# Substitutions in a nanobody directed at 6-pyruvoyl tetrahydropterin synthase

The target was 6-pyruvoyl tetrahydropterin synthase from Methanocorpusculaceae.

Target sequence: MVTRIYKETHFDASHRLMHYEGKCSRLHGHRWSVEVWMDGTPDEKSRILLDYNIIKNIINVYDHQVVLNKDDPMVEALSRFQTPVLTNGDPTSELLAEDIRERLNTFCREHELSARVAKLRVWESEGCYAEVFAE

Starting nanobody, numbered sequentially: EVQLVESGGGTVQPGGSLRLSCEVSGTGGFVLSYGWDRQAPGKQRELVATITILGKINYADSVKGRFAISRDKDKNTVYLEMNNLKPEDTAVYYCDVLMFLHLSGAPSRSWGQGTQVTVSS

All structures and binding effects described here were computed, not measured.

## F30I

The starting nanobody served as the first template. Its Phe30, in CDR1, rested against the target's helical residues Asn57, Ile58 and Phe107. With F30I adopted, the target was predicted to be held far more weakly, and the template was kept. No reliable binding arrangement emerged. Isoleucine is also hydrophobic, but its shorter, branched side chain probably could not cover the same surface as the ring.

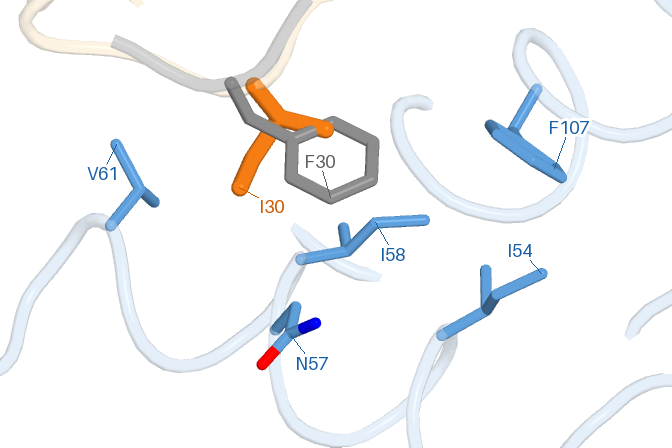
F30I near target Ile54, Asn57, Ile58, Val61 and Phe107, with the old side chain gray, the new one orange and target residues blue. These views use one predicted model apiece and draw its polar contacts as dashes; the text goes by what most predictions agree on, which may be fewer bonds.

## L32H

Leu32 of CDR1 contacted target Phe107, Glu110 and His111, and its backbone hydrogen-bonded to His111. In predicted binding, L32H made the design much inferior to the template. The complex could not be modelled with confidence. The polar imidazole may have been costly to bury against target Phe107.

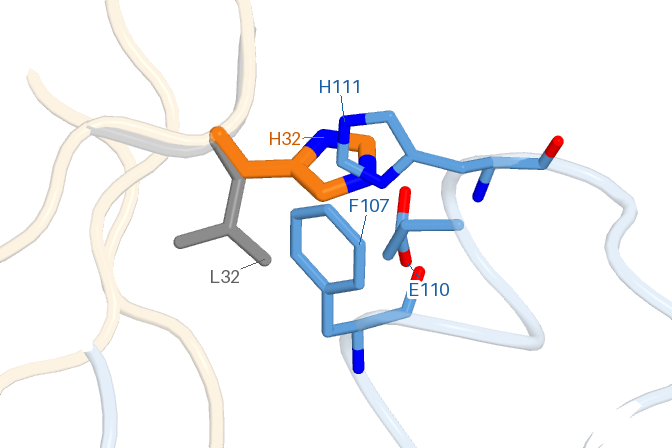
L32H, overlaid on the template's pose, with target Phe107, Glu110 and His111.

## L32K

The same nanobody leucine, lying against target Phe107, Glu110 and His111, was replaced by lysine. Owing to L32K, the modelled interaction was severely undermined, and no dependable pose was found. Although target Glu110 offered an opposite charge nearby, nonpolar packing apparently mattered more here than a possible salt bridge.

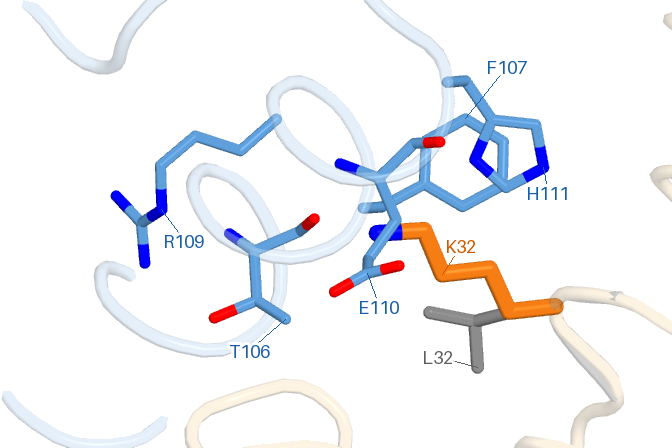
L32K, overlaid on the template's pose, with target Thr106, Phe107, Arg109, Glu110 and His111.

## L54I

Leu54 of CDR2 leaned on target Phe107 and His111. According to the model, L54I probably left recognition of the target intact, and the template stayed unchanged. Isoleucine preserved both contacts and also reached target Leu113, without evident benefit. The site seemed to tolerate a change of branching when size and hydrophobicity were conserved.

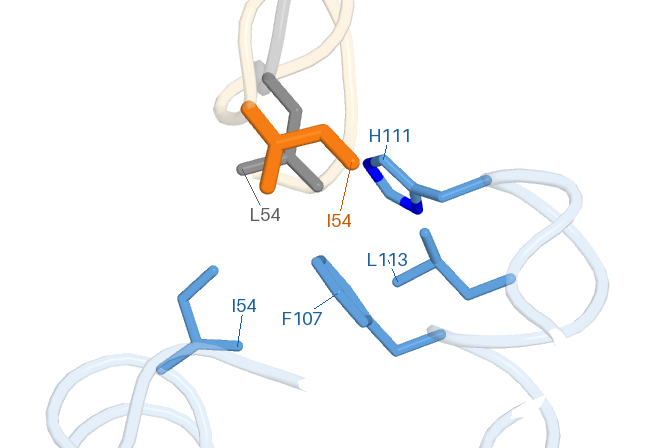
L54I beside target Ile54, Phe107, His111 and Leu113.

## F100N

In CDR3, Phe100 lay against target Ile58, Arg103 and Thr106. With F100N in place, the expected hold on the target was much weaker. The design had no convincing placement on the target. A small polar amide was presumably a poor replacement for a ring able to cover both Ile58 and the aliphatic stem of Arg103 on the target.

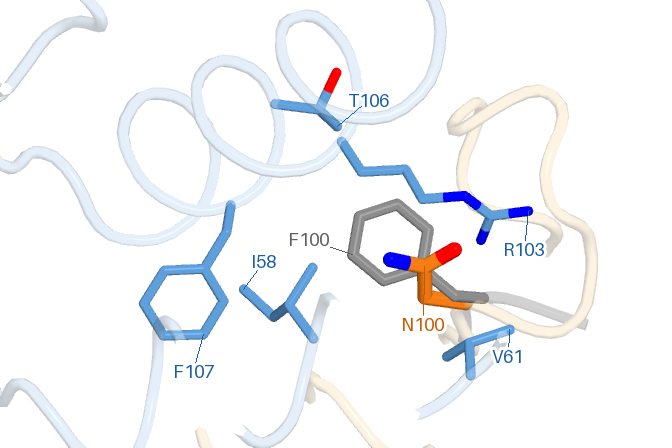
F100N, overlaid on the template's pose, with target Ile58, Val61, Arg103, Thr106 and Phe107.

## L32P+L103E

This design altered nanobody Leu32, which touched target Phe107, Glu110 and His111, and CDR3 Leu103, which touched target Leu86 and hydrogen-bonded through its backbone to target Arg103. As a binder, it was predicted to be far inferior to the template. Its pose remained uncertain. Proline removes a backbone NH and glutamate puts charge in place of a nonpolar contact, so either could have been responsible.

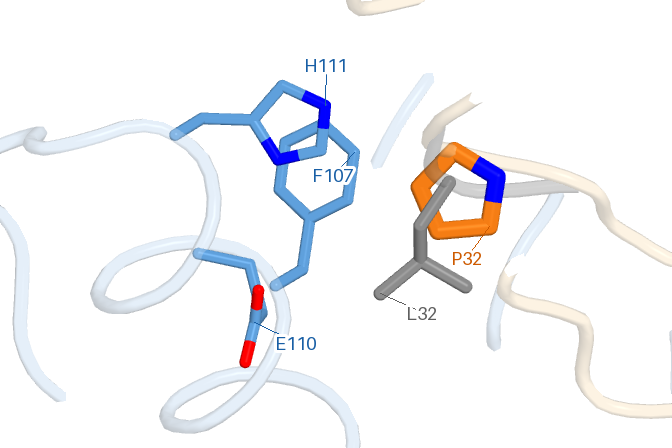
L32P from the paired design, overlaid on the template's pose, with target Phe107, Glu110 and His111.

## F100I

Isoleucine next replaced the nanobody's Phe100, the ring that met target Ile58, Arg103 and Thr106. F100I badly undermined the computed interaction, leaving no trustworthy complex. Together with the asparagine result, this suggested that hydrophobicity alone was insufficient, and that the reach or flat face of the ring mattered.

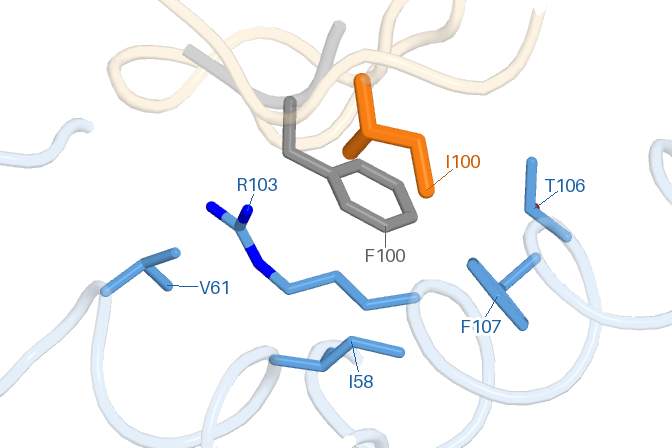
F100I among target Ile58, Val61, Arg103, Thr106 and Phe107.

## G105P

Gly105 of CDR3 only grazed target Arg103. By the model's account, G105P probably enhanced recognition, and this design became the template. The proline settled against target Asp99. Two hydrogen bonds also appeared, from the nanobody's Leu101 backbone to target Arg103 and from its His102 to the backbone of target Thr83. Proline restricts backbone rotation, and may have steadied the loop in a shape suited to these contacts.

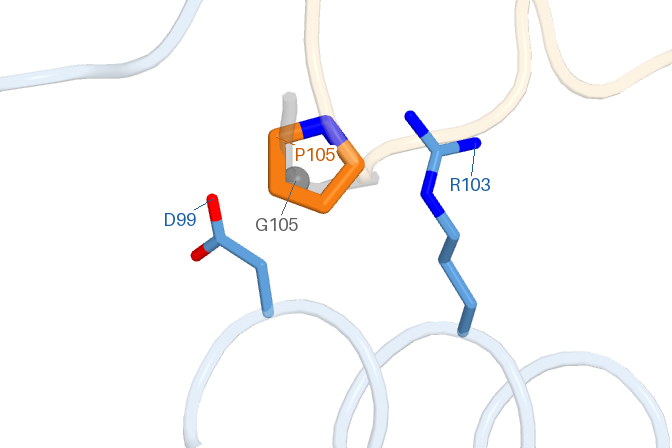
G105P next to target Asp99 and Arg103.

## L32P

In the new template, nanobody Leu32 contacted target Phe107 and Glu110 and retained its backbone hydrogen bond to His111. With L32P alone, the target was expected to be held far more weakly. No credible pose was obtained. Proline could have disrupted that hydrogen bond or distorted CDR1. It may therefore have sufficed to explain the earlier paired result, leaving the effect of L103E unknown.

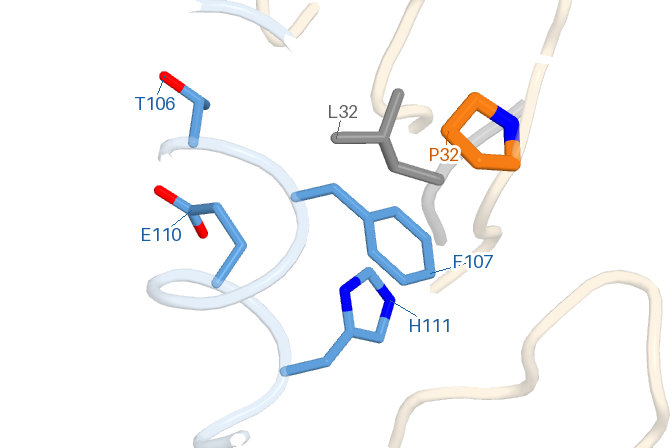
L32P beside target Thr106, Phe107, Glu110 and His111.

## P105E

The nanobody's recently introduced Pro105 rested on target Asp99. In terms of predicted binding, P105E made the design inferior to the template, so proline was retained. Glutamate touched more of the target, meeting Asp99, Glu102 and Arg103, but brought its negative charge close to that of Asp99. Repulsion and the loss of proline's rigidity plausibly outweighed the broader contact.

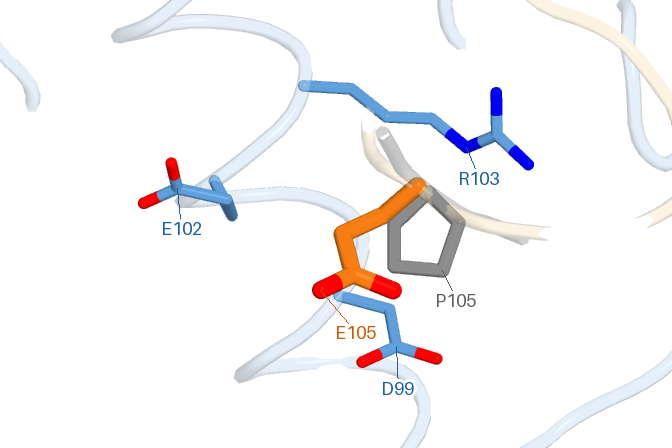
P105E with target Asp99, Glu102 and Arg103.

## L54T

Nanobody Leu54, still against target Phe107 and His111, was exchanged for threonine. As a result, the modelled interaction was greatly weakened, and no well-defined complex emerged. Threonine branches like the tolerated isoleucine but is smaller and carries a hydroxyl group, which pointed to a need for nonpolar bulk.

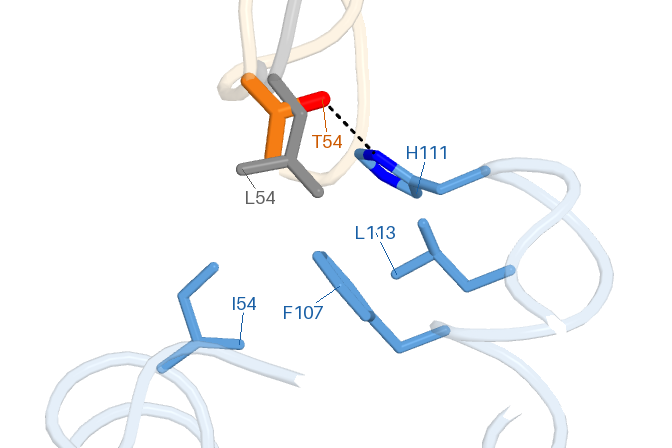
L54T near target Ile54, Phe107, His111 and Leu113.

## S104G

In the template, Ser104 of CDR3 made a backbone hydrogen bond to target Arg103. The model indicated that S104G probably improved recognition, and the substitution was carried forward. Glycine kept that bond and added a backbone-to-backbone hydrogen bond with the target's strand residue Leu86, a pairing that serine had made in the starting design. Nanobody Leu103 now packed against target Leu86, while nanobody Leu101 lost its bond to target Arg103. Glycine's conformational freedom may have let the proline-containing loop fit the strand more closely.

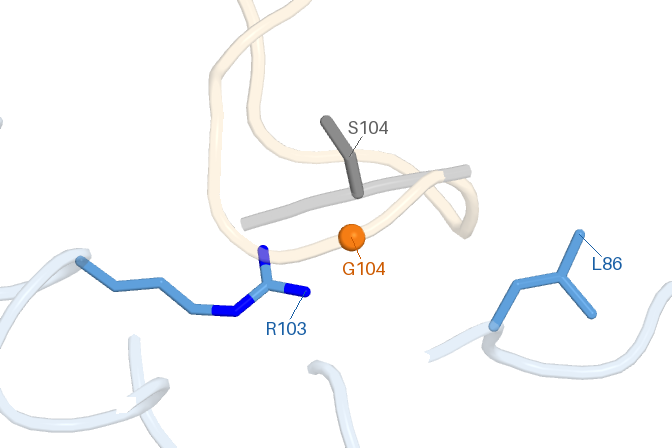
S104G with target Leu86 and Arg103.

## L98N+G104F

Two CDR3 residues changed together: Leu98, which contacted target Glu110, and Gly104, whose backbone bonded to target Leu86 and Arg103. With both substitutions adopted, the predicted hold was weaker, and neither was kept.

Asn98 hydrogen-bonded to target Glu110, while Phe104 preserved both backbone bonds and packed against target Lys70, Leu86, Thr87 and Asn88. Nanobody Leu54 gained contact with target Leu113, and nanobody Leu101 regained its bond to target Arg103. In CDR1, however, Phe30 lost contact with target Ile54, and Leu32 with target Glu110. The gains may have come at the expense of CDR1's fit, but neither substitution could be singled out.

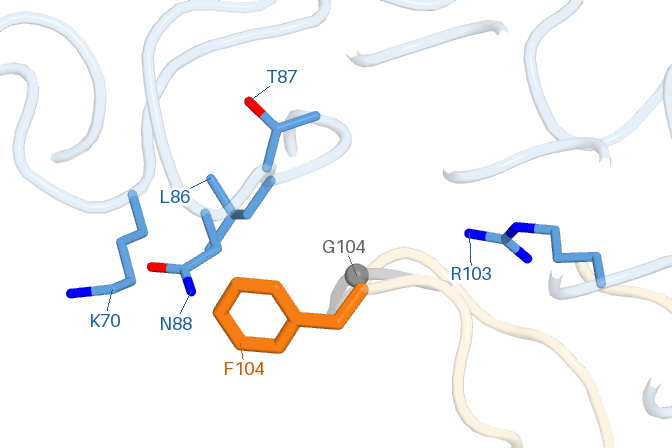
G104F from the paired design, with target Lys70, Leu86, Thr87, Asn88 and Arg103.

## T52I+L54R

Both substitutions fell in CDR2, where Thr52 touched target His111 and Leu54 touched target Phe107 and His111. The pair made the design far inferior to the template in computed binding. Its placement on the target was unresolved. A charged arginine at a site that seemed to prefer nonpolar bulk was a plausible cause, although T52I was never examined separately.

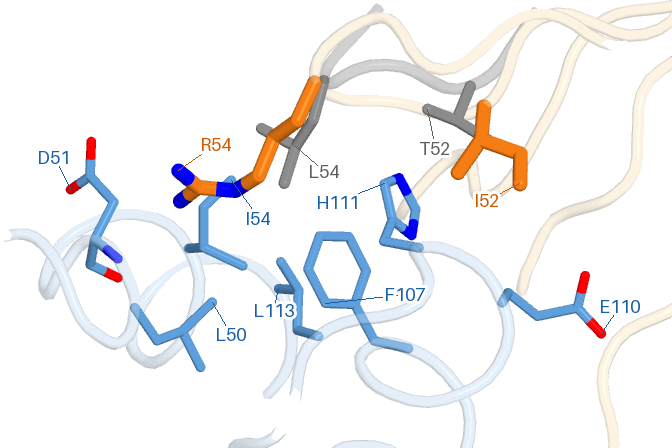
T52I+L54R, overlaid on the template's pose, with target Leu50, Asp51, Ile54, Phe107, Glu110, His111 and Leu113.

## L32F+L101G

Nanobody Leu32 contacted target Phe107 and Glu110 and made a backbone hydrogen bond to His111, whereas Leu101 of CDR3 merely brushed target Val61 and Arg103. Through L32F+L101G, the predicted interaction was reinforced, and the design became the template.

Phe32 kept the hydrogen bond and spread across target Thr106, Phe107, Glu110 and His111. Gly101 had no persistent contact with the target. Nanobody Leu54 gained contact with target Leu113, and nanobody Phe100 lost contact with target Thr106. A larger nonpolar face at position 32 would fit the earlier results there, but glycine may also have relaxed CDR3, and the two contributions were not separated.

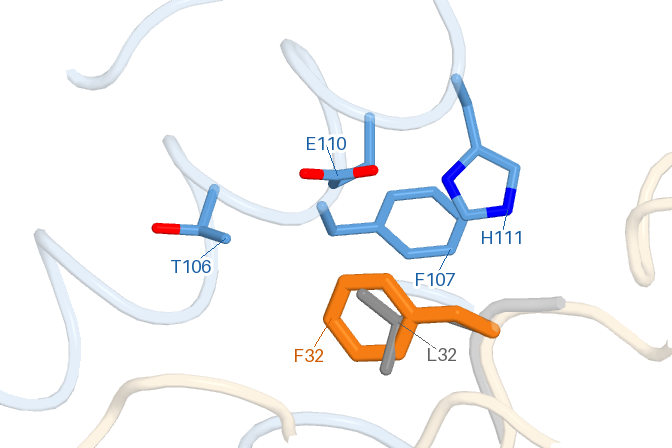
L32F from the paired design, against target Thr106, Phe107, Glu110 and His111.

## The resulting nanobody

The best design overall carried L32F+L101G+S104G+G105P. It was predicted to bind far better than the starting nanobody, with a confidently modelled interface.

Final sequence: EVQLVESGGGTVQPGGSLRLSCEVSGTGGFVFSYGWDRQAPGKQRELVATITILGKINYADSVKGRFAISRDKDKNTVYLEMNNLKPEDTAVYYCDVLMFGHLGPAPSRSWGQGTQVTVSS

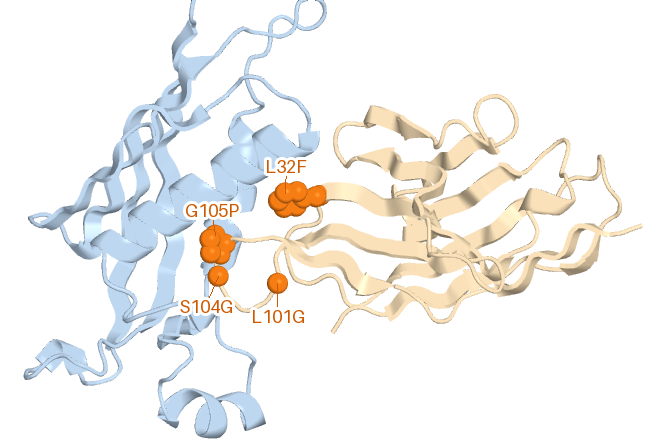
The whole final complex, with the target pale blue, the nanobody pale orange and side chains that differ from the start as orange spheres.

## What the predictions favored at this target

The predictions favored nonpolar coverage of the target's helical surface around Ile58, Phe107 and His111. On the nanobody, this meant aromatic rings at positions 30 and 100, leucine or isoleucine at 54, and a large nonpolar residue with a free backbone NH at 32, where phenylalanine succeeded in combination with Gly101. Nanobody Thr52 and Ile53 added packing, and Lys56 formed a salt bridge with target Glu112, though their individual importance was not tested.

In CDR3, backbone shape appeared to count for more than added bulk. The preferred loop had glycine at 104 and proline at 105. Its His102 and Gly104 hydrogen-bonded to the backbone of target Leu86, its Leu103 packed against target Lys70 and Leu86, and its Pro105 lay against target Asp99 and Glu102.

The predictions disfavored isoleucine in place of either nanobody Phe30 or Phe100, the polar or charged residues tried at 32, 54 and 100, proline at 32, and a negative charge at 105 beside target Asp99. Additional contacts were not in themselves a sign of better predicted binding.